Swaps on a minibinder for an activating protein: questions and answers

The target is the anaerobic ribonucleoside-triphosphate reductase activating protein from Corynebacterium, possibly one domain of it.
Target sequence: REGLLDAVVFSGGEPTMHRGLPVVIREVRRRFLALGVGLHTCGYLPSRIHELVDDPTSRPDWVGLDVKALPETLPGVVGCTPAGARNAWESLNFLAEASAAGLLELQVRTTVWHGGILEEQLPRLQEEVASRGLDLVIQWAHDVDSDGHYVGV
Starting binder sequence: RRRYLVWFFGGVDEDDDDEDEEEEEEIEEFARAVIRRIERRQDHPLSPAEEEFAFALLLALLRAFRGGRWSRREQMRVLLLDREEFEELLRER

Computed backbone of the complex, before any changes:
């Protein structure tokens, strides 16, 4: 039975919005000792991310963090408040520190379409991520709507 | 063969589920429905060992959430991926 699955990955909308996520991760770790735990998140709820990571029993083994834009650009791209943009970048800072401390693996990703502000700012975004010890993964989009969401997956 | 179970949280934040306990029978029925949906998407059925493991994992996940909207098919999607499919989903690396 061991080794049939390598990992469970929590993705979709925003998994950290679900209050039960820490409990679920702890139950998975209790019952499936060899199973890895991954998390995809946009980081808008840094208190939830702190909760998951600060307790080893609920800490994911790896995190995929979607950083959609620089803090000053995020409100225009995703429709968040300036506070929401600061929250997302606080999560990046925290996860980068956790990764540097060896607590988890972190991949920072962004989705970019050609011909807009996101492409223009990409070198700056790469610089900001690099300054935190990480290599930004760039995903070029073909079929995203005007809000940067994937179409058909 | 190594595989990844990806749980996509669907829908909006409707986390008013913290109060009600789901019947065990409903949870098991939902987990079986998810397994059947996975099998329909693949060209070959899951092996008995794969099915048993996925079912046990799904039950554990559903029980641990103690509610929410997992019973609404449109609000949740679960994929079972091999390594190549998983790496493609992540754009690998």
Every structure and every verdict on binding here comes out of computation; none of it has been measured.

1. Q: The starting design takes four swaps: R3→T on strand 1, V12→P in a loop, E50→R on helix 2 and L89→F on helix 3. Do they help together?
A: Yes, the calculation favors the set, and all four carry forward. T3 still packs on the target's L5 and pairs backbone to backbone with D6. E50 only grazed the target's L4, whereas R50 packs on it and hydrogen-bonds to its backbone, perhaps because arginine is longer. F89 lightly touches V9 and S11, and P12 touches nothing steadily. The gain belongs to the group, since no swap was tested alone.

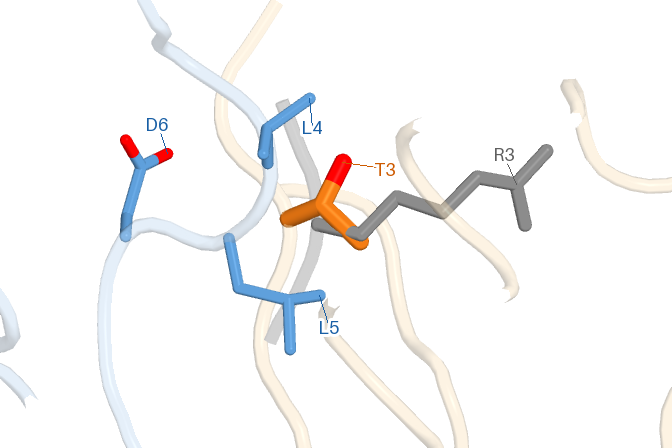
Close-up of R3→T, with the old side chain gray, the new one orange and the target's L4, L5 and D6 blue. Throughout, dashed lines are the polar contacts of just the one model drawn; the text counts only contacts that most of the models share.

2. Q: R66 sits in the loop after helix 2, with no steady contact to the target. What does R66→A do to the best design so far?
A: Predicted binding is weaker, so R66 stays. A66 makes no steady contact either, and the binder's F89 even gains packing on the target's H40. The contacts do not explain this result.

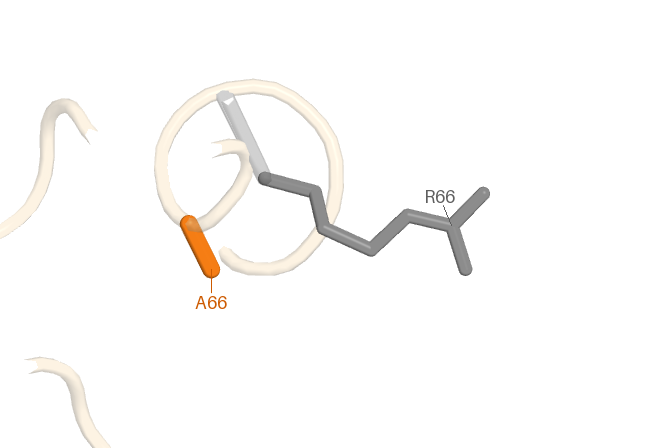
Close-up of R66→A, where no target residue is close enough to be drawn.

3. Q: On helix 2, A60 packs on the target's F32. Does a larger side chain, A60→V, change anything?
A: The calculation sees almost no difference, and A60 is kept. V60 holds on to F32 and adds packing on E27, V28 and R31. The extra bulk finds more surface, yet that brings no predicted gain.

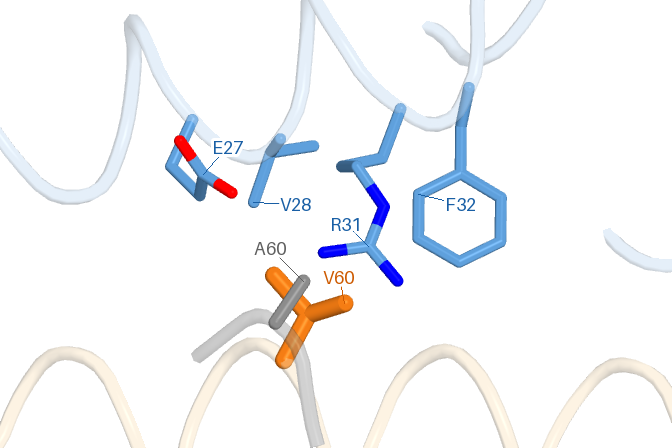
Close-up of A60→V, with the target's E27, V28, R31 and F32.

4. Q: Four swaps arrive at once: V6→I and F9→Y on strand 1, F53→Y on helix 2 and L90→Y on helix 3. Does the best design so far improve?
A: No, the combination is disfavored and none of it is kept. I6 packs on V9 just as V6 did. F9 packed on F10, P15, H18 and L21; Y9 keeps only H18, though its backbone still pairs with the target. Y53 loses L35, and Y90 gives up its packing on W62 and its backbone hydrogen bonds to R109 and Q139. The binder also shifts in its modelled position. Tyrosine's polar hydroxyl may suit the oily spots poorly, but the swaps cannot be told apart.

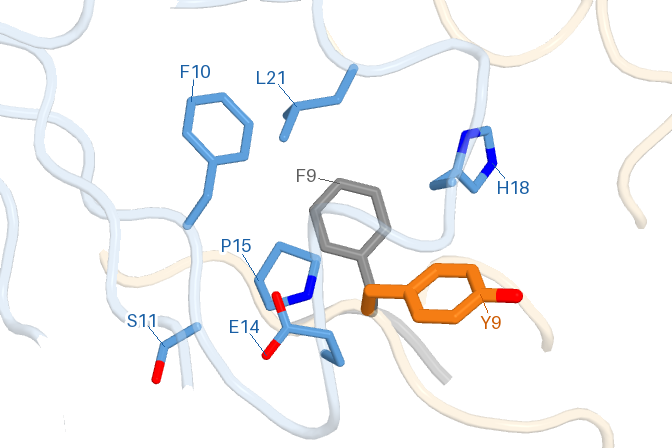
Close-up of F9→Y, with the target's F10, S11, E14, P15, H18 and L21.

5. Q: What happens with F53→M and A60→G on helix 2, R69→M in a loop and R93→K near the C-terminal end?
A: This design is expected to hurt binding badly, and the best design so far stands. F53 had packed on L4, L5, F32 and L35, and A60 on F32. R69 sat near the target's like-charged R19, and R93 brushed T111 and Q139. The new design has no trustworthy modelled placement, so its contacts cannot be read. Losing the aromatic ring at 53 is one plausible cause among four swaps.

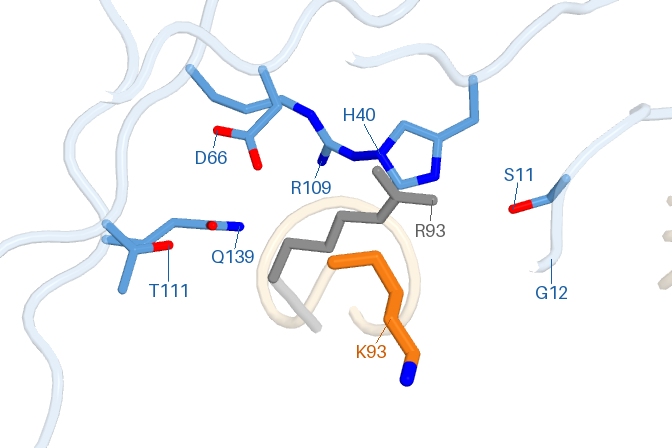
Close-up of R93→K, with the variant laid onto the earlier design's pose and the target's S11, G12, H40, D66, R109, T111 and Q139.

6. Q: Now A49→S on helix 2, R69→F in a loop, L80→H on strand 2 and R93→Y near the C-terminal end. Better or worse?
A: Much worse by the calculation, and all four are dropped. Before the swaps, L80 packed on the target's L5, A49 lightly touched L4, and R93 brushed T111 and Q139. Again the model cannot place the binder with confidence. Putting a polar histidine where leucine met leucine may contribute, but the test does not isolate it.

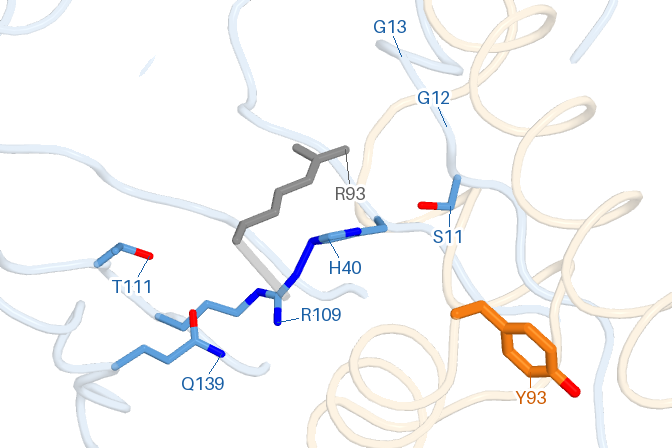
Close-up of R93→Y, with the variant laid onto the earlier design's pose and the target's S11, G12, G13, H40, R109, T111 and Q139.

7. Q: The binder's L5, on strand 1, packs on the target's own L5 and pairs backbone to backbone with A7 and V9. Can L5→I replace it?
A: Predicted binding is far weaker, so the leucine stays. I5 packs on V9 but loses the target's L5 and both backbone pairings. Nearby, Y4 lets go of A7, V6 of V9, and L80 of the target's L5. Both side chains are oily and similar in size, so the difference in shape is the likelier culprit.

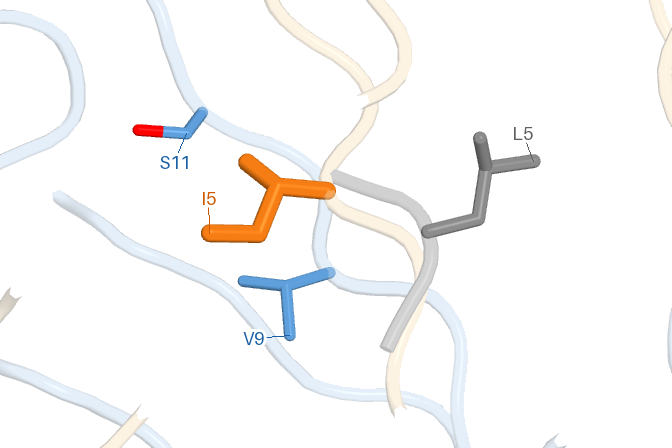
Close-up of L5→I, with the old binder laid onto the new pose and the target's V9 and S11.

8. Q: F53 on helix 2 packs on L4, L5, F32 and L35. Is a larger aromatic, F53→W, an upgrade?
A: Far from it: the calculation strongly disfavors the swap, and F53 remains. W53 keeps F32 and picks up G3, but loses L4, L5 and L35. New packing by A60 on R31 and L61 on V28 does not make up for it. Tryptophan is probably too bulky for this spot.

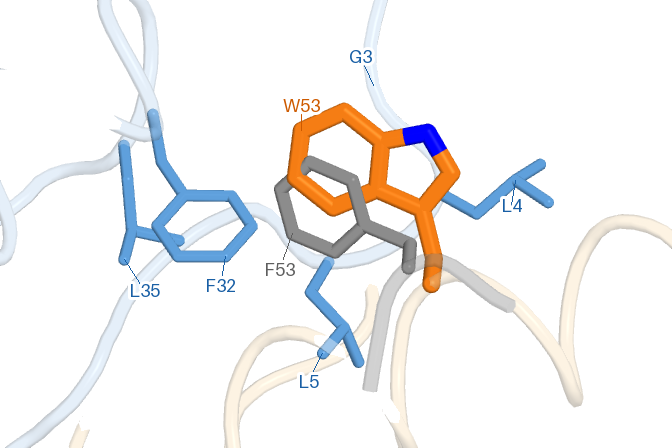
Close-up of F53→W, with the target's G3, L4, L5, F32 and L35.

9. Q: One turn along helix 2, L57 packs on the target's F32 and L35. What does L57→E do?
A: It is expected to hurt severely, and L57 is retained. The new design has no reliable modelled placement, so there are no new contacts to compare. A negative charge facing two oily side chains is a likely reason.

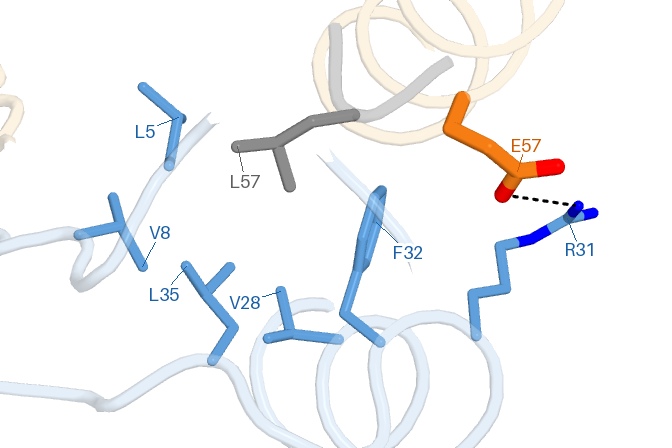
Close-up of L57→E, with the target's L5, V8, V28, R31, F32 and L35.

10. Q: Four swaps again: F9→I on strand 1, E14→M and R69→E in loops, and E92→R on helix 3. How does the best design so far respond?
A: Predicted binding drops sharply, and nothing is carried over. F9 had packed on F10, P15, H18 and L21, but I9 has no steady contact. The binder shifts, M76 takes over F10, P15 and H18, and T3 loses its pairing with D6. M14 and E69 touch nothing steadily, while R92 only brushes R109 and Q139. Losing the aromatic ring at 9 may matter most, though the swaps were not separated.

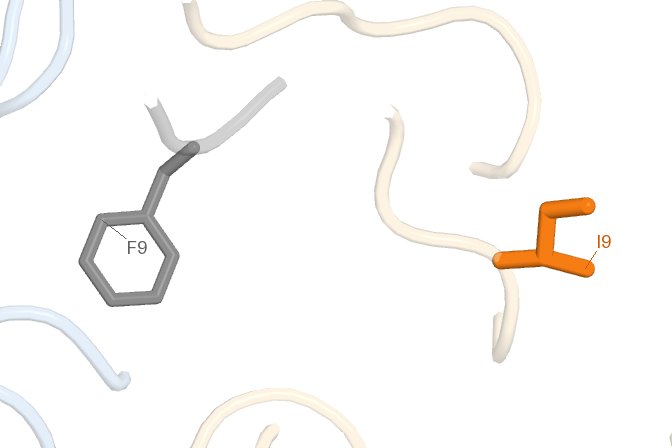
Close-up of F9→I, with the old binder laid onto the new pose and no target residue close enough to be drawn.

11. Q: On strand 1, T3 packs on the target's L5 and Y4 packs on D6 and A7. What do T3→H + Y4→M do?
A: The pair is disfavored, so T3 and Y4 stay. H3 keeps its backbone bonds to D6 but no longer packs on L5. M4 merely grazes A7, and W7 loses F10. The weaker side-chain packing fits the verdict, without showing which swap is to blame.

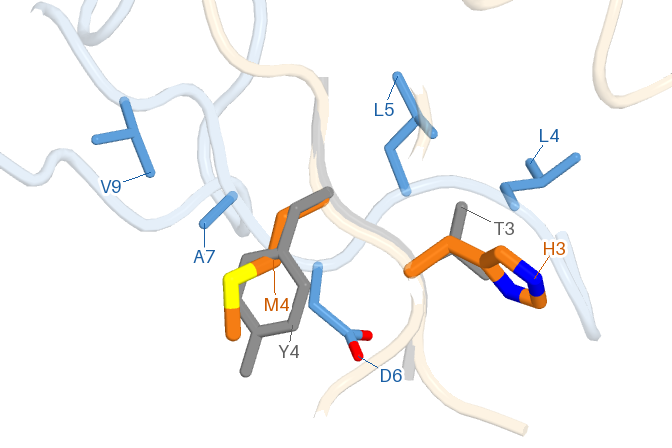
Close-up of T3→H + Y4→M, with the target's L4, L5, D6, A7 and V9.

12. Q: R50 on helix 2 packs on the target's L4 and hydrogen-bonds to its backbone. Will the neutral R50→Q serve as well?
A: Predicted binding is weaker, and R50 is kept. Q50 still packs on L4, but its hydrogen bond moves to the backbone of G3. Y4 gains W62 and F65 gains F10, so contacts alone do not account for the loss. Glutamine's missing charge or shorter reach may.

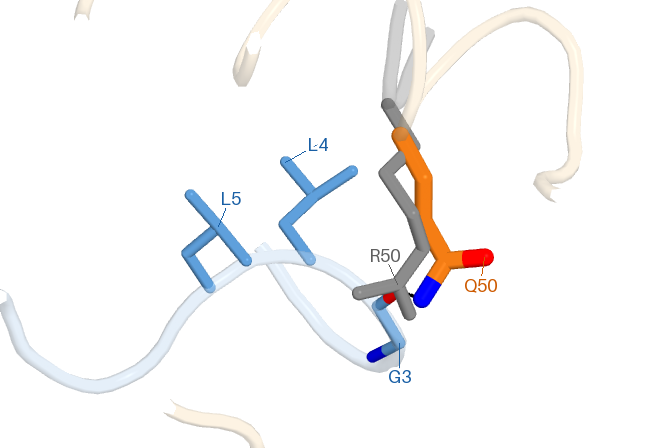
Close-up of R50→Q, with the target's G3, L4 and L5.

13. Q: E14, in a loop, has no steady contact; L90, on helix 3, packs on W62 and has backbone hydrogen bonds to R109 and Q139. What comes of E14→D + L90→M?
A: The calculation marks this design down, and both old residues remain. M90 still packs on W62 but loses the two backbone bonds as the binder shifts. F89 gains H40, and D14 is as idle as E14 was. The lost bonds fit a weaker prediction, but the cause of the shift is unclear.

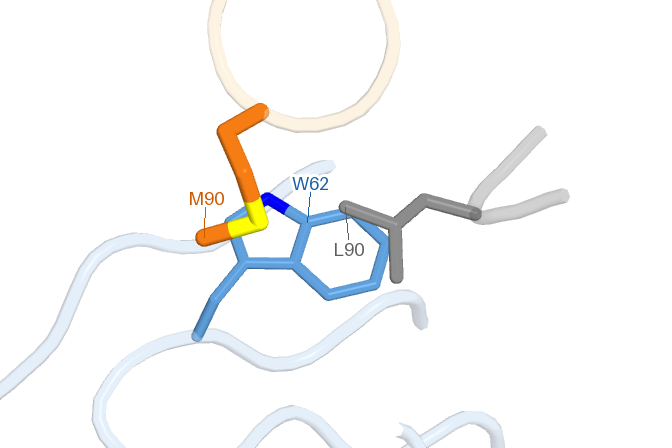
Close-up of L90→M, with the old binder laid onto the new pose and the target's W62.

14. Q: F8, on strand 1, packs on the target's S11 and G12. What if it shrinks, F8→V?
A: The smaller residue is favored, and V8 joins the best design so far. V8 packs on G12 only, so the gain does not come from added contact. A large aromatic may simply have had little to grip beside a serine and a glycine.

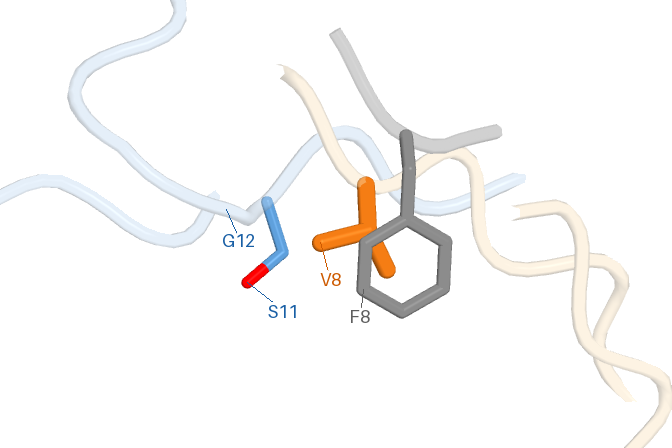
Close-up of F8→V, with the target's S11 and G12.

15. Q: Position 57 on helix 2 returns, this time with an oily replacement: L57→V. Does it hold up?
A: Not fully; predicted binding is weaker and L57 stays. V57 still packs on F32 and L35 and adds the target's L5. L61 gains V28 and F65 gains G20, while L80 loses the target's L5. The contacts give no clear reason, though valine's smaller size may leave the spot less well filled.

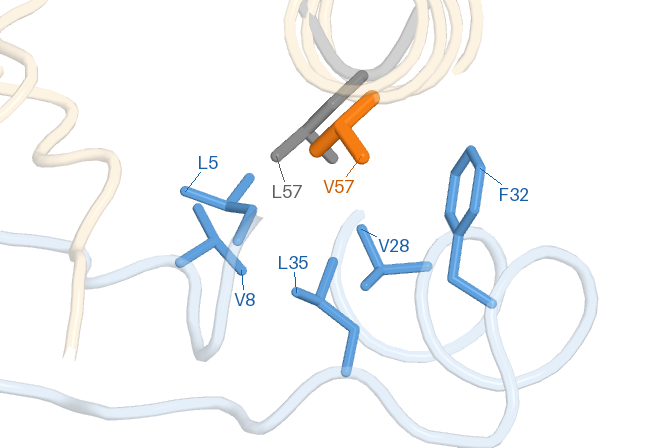
Close-up of L57→V, with the target's L5, V8, V28, F32 and L35.

16. Q: R50 hydrogen-bonds to the backbone of the target's L4, and F65, in the loop after helix 2, packs on F10 and V24. What is the effect of R50→F + F65→M?
A: A large predicted loss, so both swaps are discarded. F50 packs on L4 but cannot make the side-chain hydrogen bond. M65 barely reaches V24 and loses F10, and L80 loses the target's L5. New packing by L61 on V28 and W70 on G20 does not compensate. Either swap could be responsible.

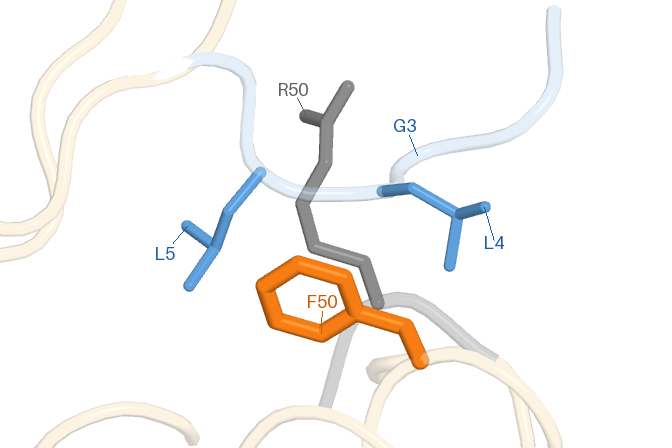
Close-up of R50→F, with the target's G3, L4 and L5.

17. Q: Next come R2→H and S47→L in loops, R50→N on helix 2 and R91→V on helix 3. Do they suit the target?
A: The calculation disfavors them heavily, and none is adopted. H2 trades D6 for G3, and L47 newly packs on G3. N50 bonds to the backbones of G3 and L5 and packs on L4 and L5, so position 50 is not short of contacts. V91 brushes only Q107, where R91 had brushed R109 and Q139. The binder shifts, and T3 and the binder's L5 both lose the target's L5. Giving up R2's positive charge beside the acidic D6 may hurt, but four swaps are tangled here.

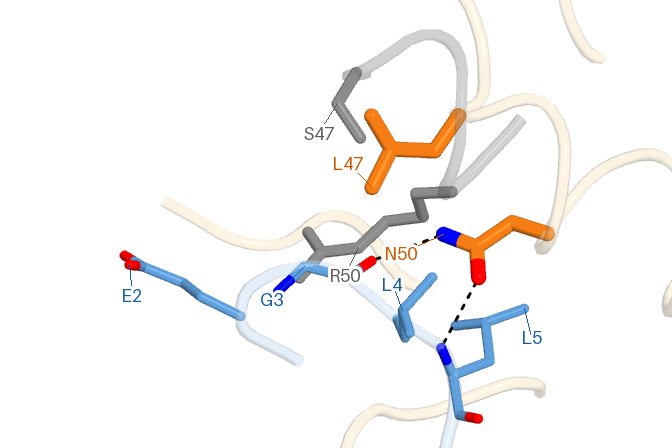
Close-up of R50→N + S47→L, with the target's E2, G3, L4 and L5.

18. Q: On helix 3, F86 packs on V9 and W62, and L90 packs on H40 and R109. What do F86→Y + L90→V bring?
A: Stronger predicted binding, and both are carried forward. Y86 packs on V9 and H40 and hydrogen-bonds to H40 and W62, which phenylalanine's side chain could not do. V90 keeps R109 but gives up H40. Elsewhere T3 pairs with A7, Y4 packs on W62 and F53 reaches R1. The new hydrogen bonds are a likely help, but the two swaps were not tried separately.

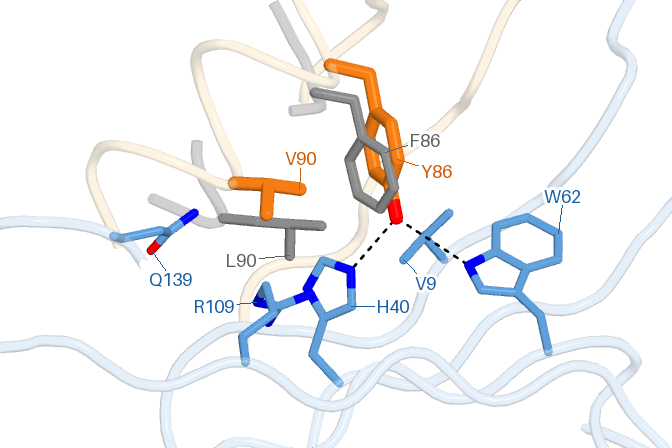
Close-up of F86→Y + L90→V, with the target's V9, H40, W62, R109 and Q139.

This last design is the best overall, and its predicted binding is far stronger than the starting design's. It carries R3→T, V12→P, E50→R, L89→F, F8→V, F86→Y and L90→V.
Final binder sequence: RRTYLVWVFGGPDEDDDDEDEEEEEEIEEFARAVIRRIERRQDHPLSPAREEFAFALLLALLRAFRGGRWSRREQMRVLLLDREEYEEFVRER

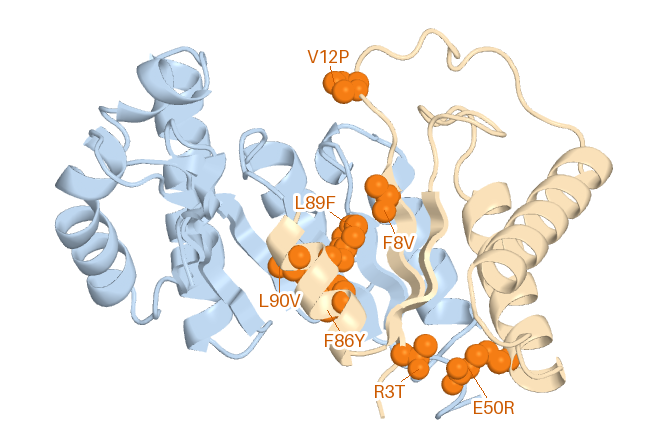
The whole final complex, with the target pale blue, the binder pale orange and the side chains that differ from the start shown as orange spheres.

What does this target want from a binder? The predictions favor a strand that pairs with the target's backbone from D6 to G13, backed by helices that cover its oily patches.

On strand 1, they favor leucine at 5, where even isoleucine costs a great deal. Phenylalanine looks best at 9, although tyrosine and isoleucine were tried there only alongside other swaps. Position 8, beside S11 and G12, prefers valine to phenylalanine.

On helix 2, position 53 calls for phenylalanine against L4, L5 and F32. Tryptophan alone is much worse, and tyrosine and methionine appeared only in disfavored groups. Position 57 wants leucine against F32 and L35: valine is weaker and glutamate far worse. Arginine suits 50, since glutamine alone is weaker and the groups with phenylalanine or asparagine fared badly. Position 60 tolerates alanine or valine equally.

On helix 3, tyrosine at 86 and valine at 90 are favored as a pair, near H40, W62 and R109. In the final model R93 forms a salt bridge with D66, and both groups that replaced it did badly, though it was never tested alone. R66 is worth keeping even without a visible contact.

What to avoid, on these predictions, is charge against the F32 and L35 patch, extra bulk at 53 and 8, and the assumption that more contacts mean stronger binding.